# Nanobody swaps against an Hsp90 ATPase activator homologue

The target is Activator of Hsp90 ATPase homologue 1/2-like C-terminal domain-containing protein, from Alkalihalobacillus.

Target sequence: MKPYEYSIYIATTPESLWDALTSGELTRNYFFGMKVESDWEEGSKVAFIRKNGEVDVEGEVVLAKPYEELTFTWDHPDVEREEPSVVTYKMKKLAEVVKLTVVHDNVVADDYCDEEDTFRGLNNGWPAILSNLKSYLETGNVLSPMNS

Starting nanobody, numbered sequentially: QVQLVESGGGSVQAGGSLRLSCAASGNTLWILATGWFRQAPGKEREGVAALRWGAGSTYYADSVKGRFTVSLDNAKNTVYLQMNSLKPEDTALYYCAAIFGFGPVPKFKEGMYDYWGQGTQVTVSA

Co-folded model of the target and the binder:
């Protein structure tokens, strides 16, 4: 199945974007209320922790090139799956903006939702998360707390 | 920011049918899934059925498979649990619960469900 890919442009710096992607104190504001935790070194564990303390996503860092590229595995410990999926954040500075591309690879059909006017499925969820991130970095405010 | 209200509980004789409703209000576009759970007196709460909103994937506990059907009416933001061929063992307080998110449905892991209704009683007489 093809990787999911989505790009946005944010009026920010690569350093600020990296911090927003890697700090749980920041992710809890725009990412469904989830706090990311990791040492962000290749081989380190990654966890996205729900507001109530439950681990929603866990994985392992595959590649960490600060301010440029970050790849980690994406597994739901409470859902049976043959192989974890893989998330890559790619960052490229273009004048006064940073282009952020999210690539979600090794996905299956059940990861998607065919309905267009929802936030369900990775195809609707990633654009919503990234729109929140853009608003957060550019204005200090999110568009929606997403269960915060 | 989501409220869930169950209805449709009651008393029925063994072999009968009931349909439970779980009406959702508030930020319903963020609902990934609705799960039905039940708790009989003196027992731990257990998962019964779950439904992913949108694509409509459904999950059932072995004890109810073939007898219970979960469904969604998107226009009413209401999930139904159709319970057929009821047995006295189905007697319980039935709860609906919802999880926010965009990923896969964790089936019956209660800790992943963010919002819960207050429950509706189902009593099945021998």
């Amino acid at each position: 199945m093809k990787p999911y890919e989505y790009s946005i442009y944010i009026a920010t710096t690569p350093e600020s974007l990296w911090d927003a992607l890697t700090s749980g104190e920041l992710t809890r504001n725009y990412f469904f209320g989830m706090k990311v935790e990791s040492d962000w070194e290749e081989g380190s564990k990654v966890a996205f922790i729900r507001k109530n303390g439950e681990v929603d996503v866990e994985g392992e860092v595959v590649l960490a090139k600060p301010y440029e590229e970050l790849t980690f595995t994406w597994d739901h410990p409470d859902v049976e799956r043959e192989e974890p999926s893989v998330v890559t954040y790619k960052m490229k500075k273009l004048a006064e903006v940073v282009k952020l591309t999210v690539v979600h690879d090794n996905v299956v059909a059940d990861d998607y939702c065919d309905e267009e006017d929802t936030f369900r499925g990775l195809n609707n969820g990633w654009p919503a998360i990234l729109s929140n991130l853009k608003s957060y970095l550019e204005t200090g405010n999110v568009l929606s707390p997403m269960n915060s | 920011q989501v409220q869930l209200v169950e209805s449709g509980g009651g008393s029925v004789q063994a072999g009968g049918s009931l349909r439970l409703s779980c009406a959702a209000s508030g930020n319903t576009l963020w609902i990934l899934a609705t799960g039905w759970f039940r708790q009989a007196p003196g027992k731990e709460r257990e998962g019964v059925a779950a439904l992913r909103w949108g694509a409509g994937s459904t999950y059932y506990a072995d004890s109810v498979k073939g007898r219970f059907t979960v469904s969604l009416d998107n226009a009413k933001n209401t999930v139904y649990l159709q319970m057929n061929s009821l047995k006295p063992e189905d007697t319980a307080l039935y709860y609906c619960a919802a999880i926010f998110g965009f990923g896969p449905v964790p089936k019956f892991k209660e800790g992943m469900y963010d919002y819960w209704g207050q429950g509706t009683q189902v009593t099945v007489s021998a």

All structures and binding outcomes here are computed rather than measured.

## Step 1: p.Phe102Ser

Q: CDR3's Phe102 nestles among target Phe32, Arg120, Gly121, Leu122, Gly125 and Ile129. My budget covers only predicted improvements. Does p.Phe102Ser qualify?

A: It doesn't; predicted binding goes down. Serine keeps the backbone hydrogen bond to target Gly121 but reaches only that residue and Arg120, probably leaving a hydrophobic pocket unfilled.

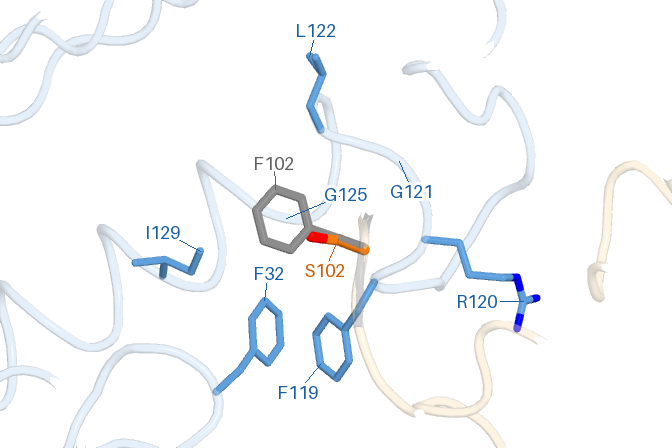
The p.Phe102Ser site, with the old side chain gray, the new one orange and target residues, including Phe32, Gly121 and Ile129, blue. Each close-up shows one of several predicted models, with close polar atoms joined by dashes; the text counts only contacts that most of the models share.

## Step 2: p.Leu29Ala and p.Phe100Leu

Q: CDR1's Leu29 touches target Phe119; CDR3's Phe100 touches target Asn147 and hydrogen-bonds through its backbone to Arg50. Would I regret ordering p.Leu29Ala with p.Phe100Leu?

A: Probably; modelled binding gets worse. Both smaller residues merely graze the target, so either could be responsible.

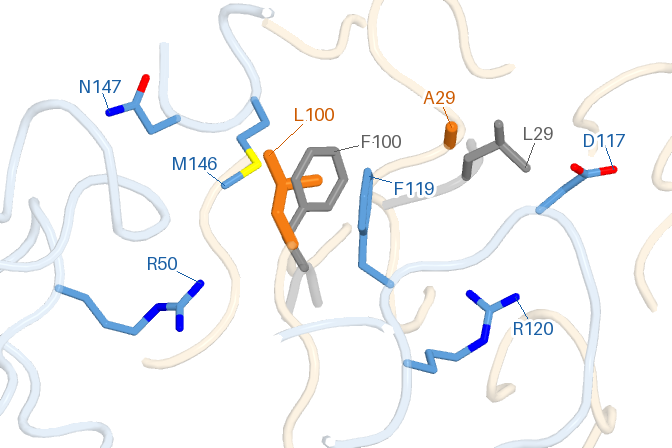
Swaps p.Leu29Ala and p.Phe100Leu with target Arg50, Phe119 and Asn147.

## Step 3: p.Leu29Tyr

Q: Would the nanobody bind better or worse after p.Leu29Tyr enlarges the CDR1 residue touching target Phe119?

A: Neither; the prediction is similar. Tyrosine adds contact with target Asp117 and a backbone hydrogen bond with Phe119, without evident benefit.

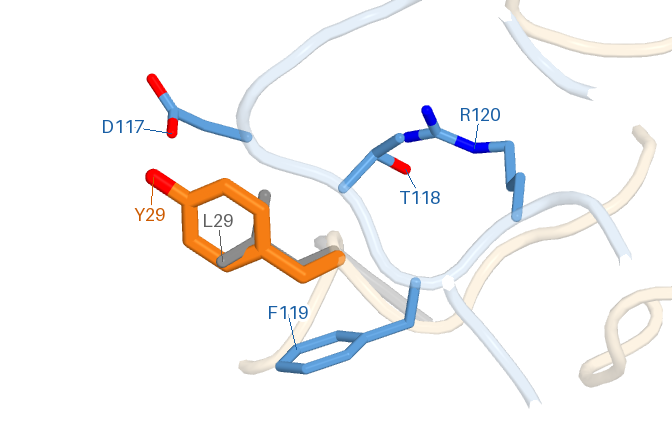
Swap p.Leu29Tyr with target Asp117 and Phe119.

## Step 4: p.Pro104Gly

Q: CDR3's Pro104 rests against target His76 and Val79. Does p.Pro104Gly qualify as an improvement?

A: It doesn't; predicted binding is flat. Glycine's backbone hydrogen-bonds to target His76, perhaps offsetting the lost packing.

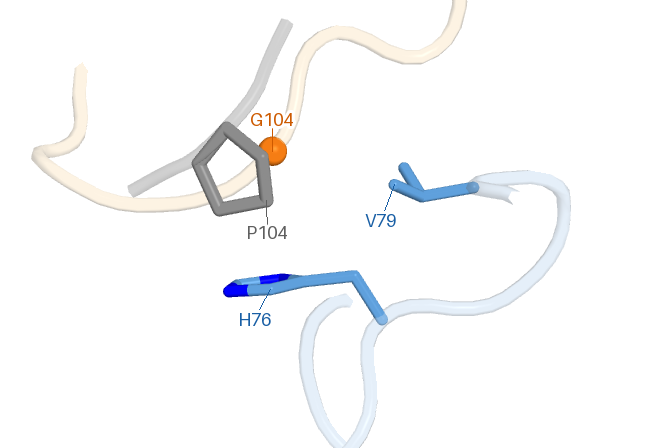
Swap p.Pro104Gly with target His76 and Val79.

## Step 5: p.Arg52Leu

Q: CDR2's Arg52 forms a salt bridge and hydrogen bond with target Asp110. Is p.Arg52Leu something I'd regret ordering?

A: Not really; computed binding is about unchanged. Leucine and binder Ala55 lean against target Asp110 instead, suggesting the charge pair is dispensable.

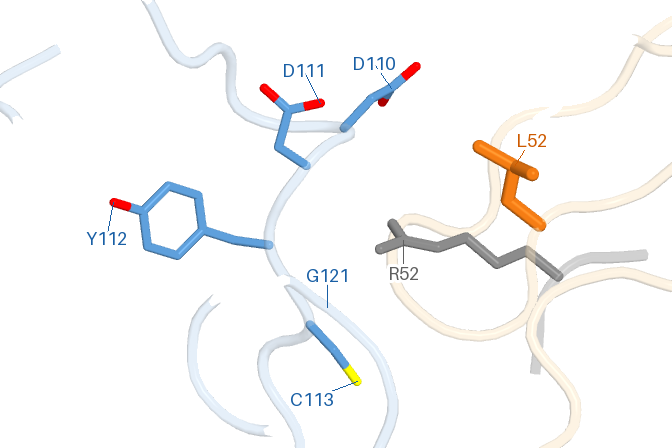
Swap p.Arg52Leu with target Asp110 and Tyr112.

## Step 6: p.Trp30Lys

Q: CDR1's Trp30 contacts target Phe32, Phe119 and Met146. Is binding better or worse after p.Trp30Lys?

A: Neither, by prediction. Lysine still touches target Phe119 and hydrogen-bonds to the Ser148 backbone, which may compensate for losing the ring.

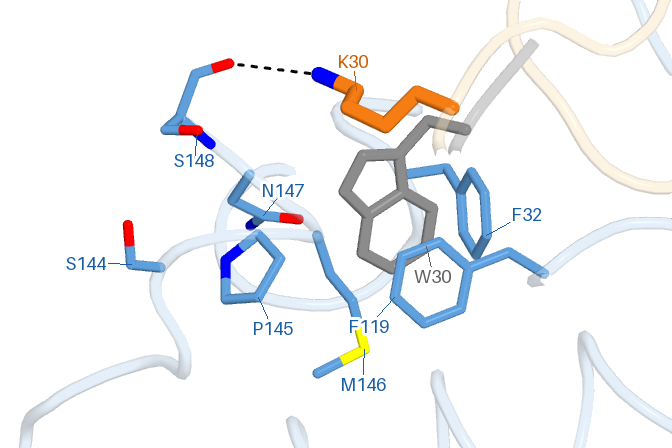
Swap p.Trp30Lys with target Phe119, Met146 and Ser148.

## Step 7: p.Ile31Asp

Q: The backbone of CDR1's Ile31 hydrogen-bonds to target Arg120. Does p.Ile31Asp earn a place in my budget?

A: It doesn't; predicted binding falls sharply. Aspartate touches target Phe119 but loses that bond, and binder Trp30 parts from target Phe32 and Phe119. Replacing a hydrophobic residue with a charge may unsettle the loop.

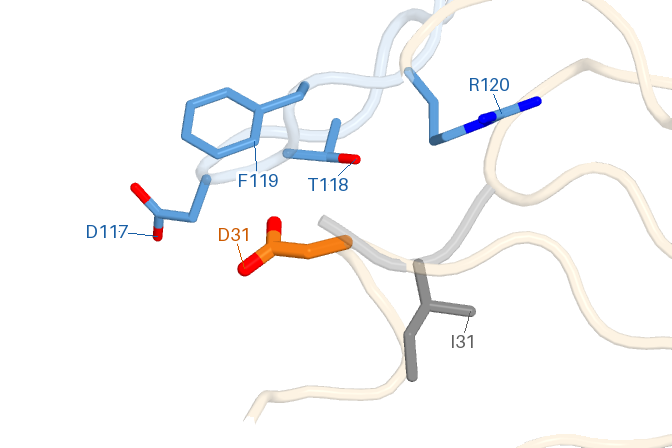
Swap p.Ile31Asp with target Phe119 and Arg120.

## Step 8: p.Leu29Tyr and p.Ile99Glu

Q: Binder Leu29 meets target Phe119, and CDR3's Ile99 meets target Arg50. Would I regret combining p.Leu29Tyr and p.Ile99Glu?

A: Probably; predicted binding gets far worse, and the nanobody cannot be placed reliably. Since the tyrosine alone is tolerated, suspicion falls on the glutamate.

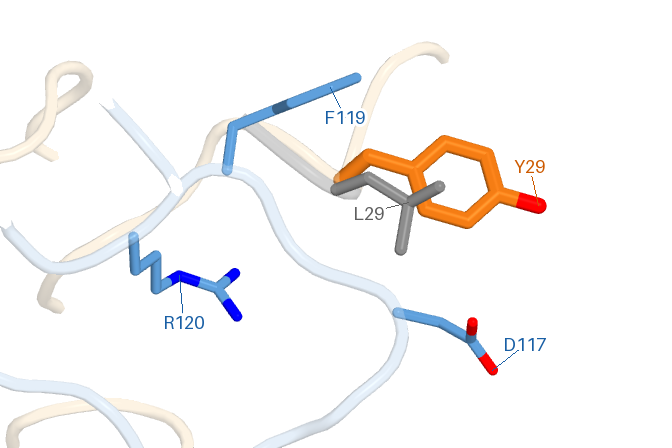
Swap p.Leu29Tyr with target Asp117, Phe119 and Arg120.

## Step 9: p.Gly101Leu

Q: CDR3's Gly101 just brushes target Phe32, Phe119 and Arg120. Would p.Gly101Leu bind better or worse?

A: Far worse, as modelled. Leucine reaches target Phe32 and Asp56, but its neighbours lose their backbone hydrogen bonds to target Arg50 and Gly121. The loop probably needs glycine's small size or flexibility.

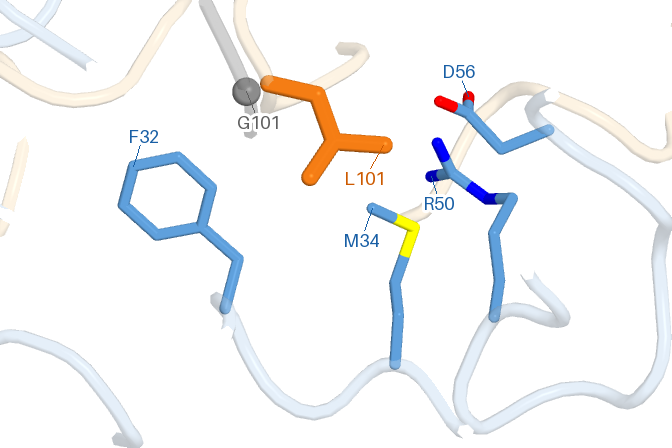
Swap p.Gly101Leu with target Phe32, Arg50 and Asp56.

## Step 10: p.Trp30Tyr and p.Phe100Val

Q: Binder Trp30 touches target Phe32, Phe119 and Met146; binder Phe100 engages target Arg50 and Asn147. Does p.Trp30Tyr with p.Phe100Val qualify for my budget?

A: It qualifies; predicted binding goes up, and this replaces the starting design as the current lead. Tyrosine retains target Phe119 and Met146 and hydrogen-bonds to Ser144, while valine preserves its predecessor's contacts. The hydroxyl may help, but neither swap is tested alone.

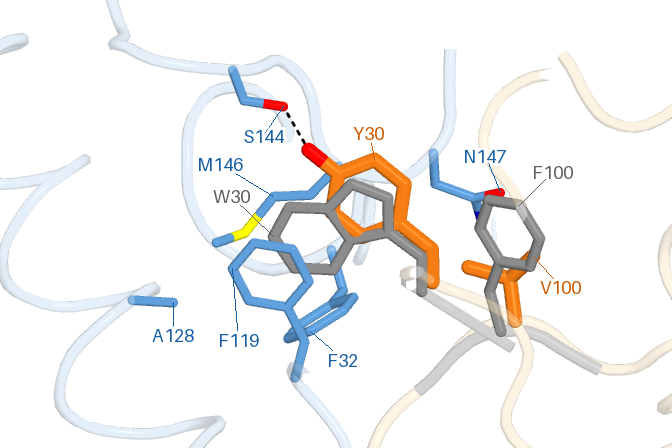
Swaps p.Trp30Tyr and p.Phe100Val with target Phe119, Ser144 and Asn147.

## Step 11: p.Ile99Glu

Q: In the current lead, Ile99 only skims target Arg50. Would I regret ordering p.Ile99Glu alone?

A: Probably; computed binding gets far worse, with no dependable placement to inspect. Despite the nearby arginine, the carboxylate may be too buried to be tolerated.

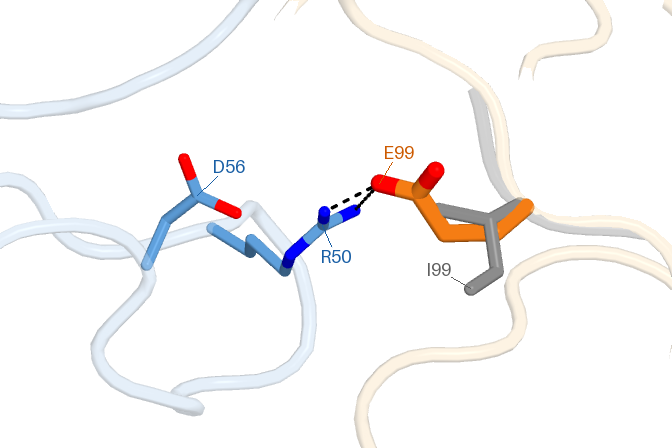
Swap p.Ile99Glu with target Arg50 and Asp56.

## Step 12: p.Tyr115His

Q: CDR3's Tyr115 lightly touches target Asn147 and Ser148. Is binding better or worse after p.Tyr115His?

A: Neither; it is expected to be similar. Histidine makes no lasting contact, but there is apparently little to lose here.

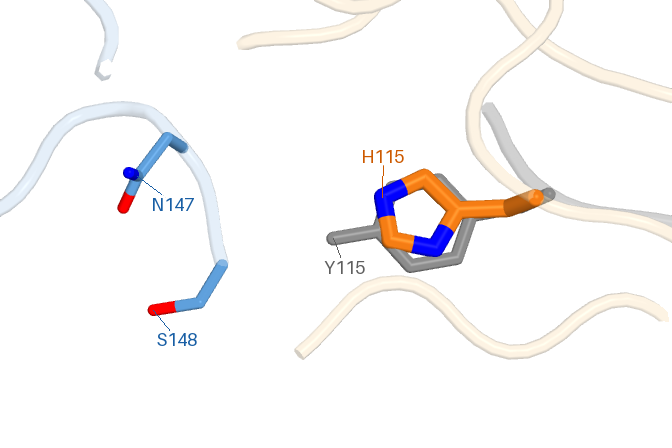
Swap p.Tyr115His with target Asn147 and Ser148.

## Step 13: p.Leu29Pro

Q: Binder Leu29 still lies against target Phe119. If I pay only for improvements, does p.Leu29Pro qualify?

A: It does; predicted binding rises, and the swap joins the current lead. Proline keeps that contact, binder Val100 reaches target Phe32, and binder Asp114 and Tyr115 hydrogen-bond to target Asn147. A stiffer CDR1 may seat the whole nanobody better.

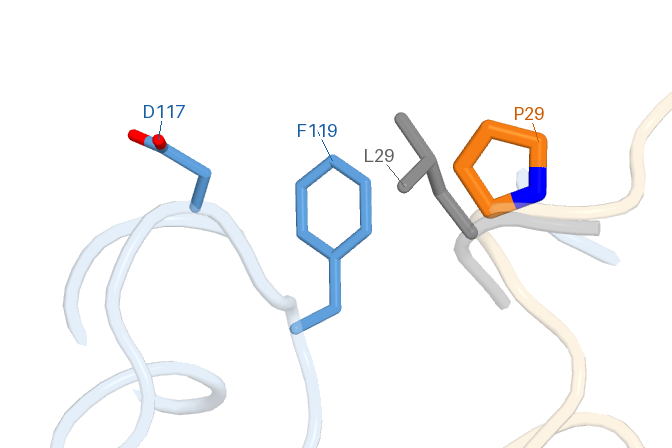
Swap p.Leu29Pro with target Asp117 and Phe119.

## Step 14: p.Leu32Asn

Q: CDR1's Leu32 lies against target Arg120. Is p.Leu32Asn an order I'd regret?

A: Probably; modelled binding weakens. Asparagine finds no stable partner, and binder Trp53 loses its backbone hydrogen bond to target Arg120. Leucine's nonpolar bulk may hold that arginine in place.

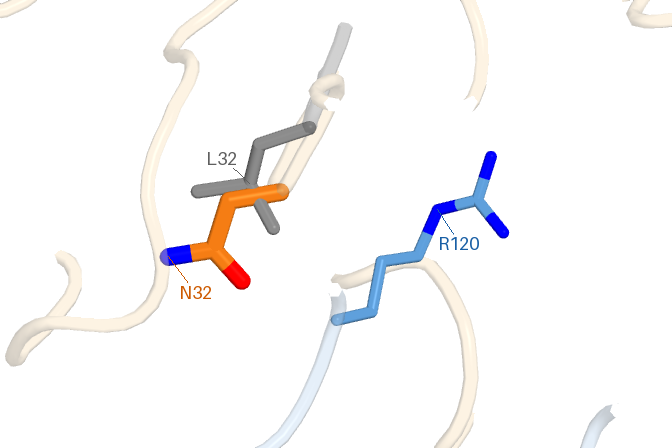
Swap p.Leu32Asn with target Arg120.

## Step 15: p.Tyr30Lys and p.Val100Ile

Q: Binder Tyr30 engages target Phe32, Phe119, Ser144 and Met146; binder Val100 engages target Phe32, Arg50 and Asn147. Would p.Tyr30Lys with p.Val100Ile bind better or worse?

A: Far worse, by prediction. Lysine touches target Phe119 and bonds to the Ser148 backbone; isoleucine keeps only the backbone bond to target Arg50. Lost packing probably matters, though lysine is tolerated in step 6 and cannot be blamed alone.

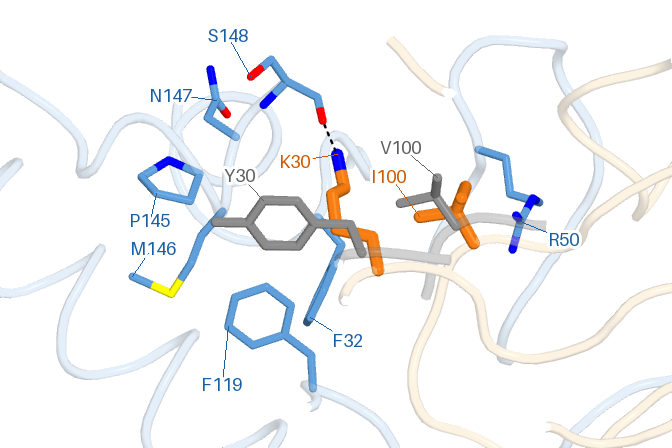
Swaps p.Tyr30Lys and p.Val100Ile with target Phe32, Arg50 and Phe119.

## Step 16: p.Leu32Asn and p.Ser57Thr

Q: Binder Leu32 touches target Arg120, while CDR2's Ser57 now has no regular partner. Does p.Leu32Asn with p.Ser57Thr merit my budget?

A: It doesn't; predicted binding drops steeply. Threonine hydrogen-bonds to target Asp110, but asparagine hardly reaches Arg120, and binder Tyr30 and Trp53 lose hydrogen bonds. The asparagine, harmful alone, likely explains part of this.

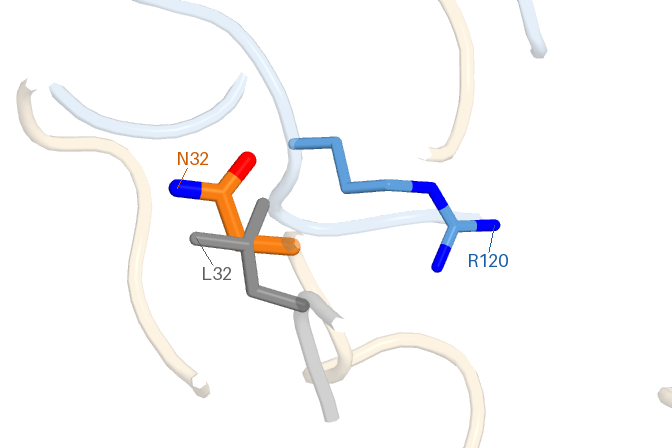
Swap p.Leu32Asn with target Arg120.

## Step 17: p.Asp114Glu

Q: CDR3's Asp114 forms a salt bridge with target Arg50 and a hydrogen bond with Asn147. Would I regret p.Asp114Glu?

A: No, it improves predicted binding and joins the current lead. Glutamate keeps both interactions and settles against target Arg50, Lys51 and Asn52, while binder Tyr115 gains a hydrogen bond to target Lys51. The same charge with longer reach seems to fit this loop better.

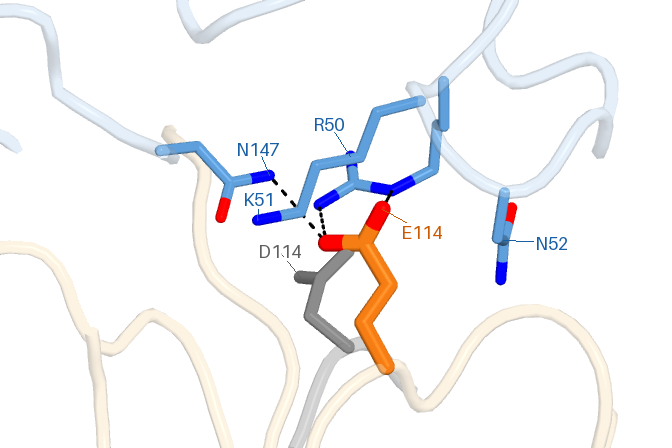
Swap p.Asp114Glu with target Arg50, Lys51, Asn52 and Asn147.

## Step 18: p.Glu114Tyr and p.Tyr115Ser

Q: Binder Glu114 pairs with target Arg50, and binder Tyr115 hydrogen-bonds to target Lys51 and Asn147. Is binding better or worse after p.Glu114Tyr with p.Tyr115Ser?

A: Worse, as computed, and the nanobody shifts. The new tyrosine touches target Arg50 and Glu54 and bonds to the Val55 backbone; serine holds nothing consistently. Losing the salt bridge, the earlier hydrogen bonds or both could explain it.

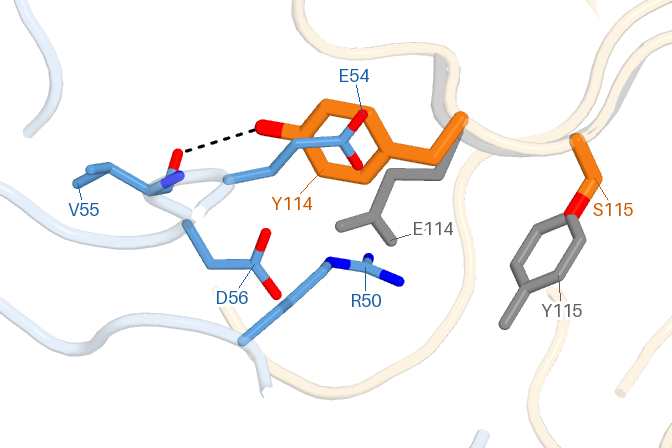
Swaps p.Glu114Tyr and p.Tyr115Ser with target Arg50, Glu54 and Val55, the old binder overlaid on the new pose.

## What this target wants

The best design carries p.Leu29Pro, p.Trp30Tyr, p.Phe100Val and p.Asp114Glu. Its interface is confidently modelled, and it is predicted to bind far better than the start.

Final sequence: QVQLVESGGGSVQAGGSLRLSCAASGNTPYILATGWFRQAPGKEREGVAALRWGAGSTYYADSVKGRFTVSLDNAKNTVYLQMNSLKPEDTALYYCAAIVGFGPVPKFKEGMYEYWGQGTQVTVSA

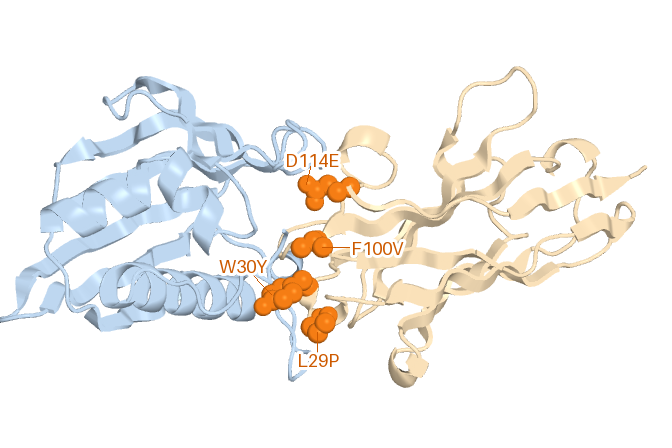
The final complex, target pale blue and binder pale orange, with changed side chains as orange spheres.

The predictions favor an aromatic anchor at binder position 102, among target Phe31, Phe32, Trp74, Leu122 and Ile129, with glycine just before it. Around target Arg120, they favor keeping the binder's hydrophobic Ile31 and Leu32. Near target Phe32, Phe119 and Met146, they prefer a rigid binder Pro29 and the pairing of aromatic Tyr30 with compact Val100. Target Arg50, Lys51 and Asn147 suit the binder's long, acidic Glu114 beside its hydrogen-bonding Tyr115.

The single swaps at binder positions 52 and 104 make little predicted difference. The changes to avoid, by these predictions, are acids at 31 or 99, asparagine at 32, bulk at 101 and a small polar residue at 102.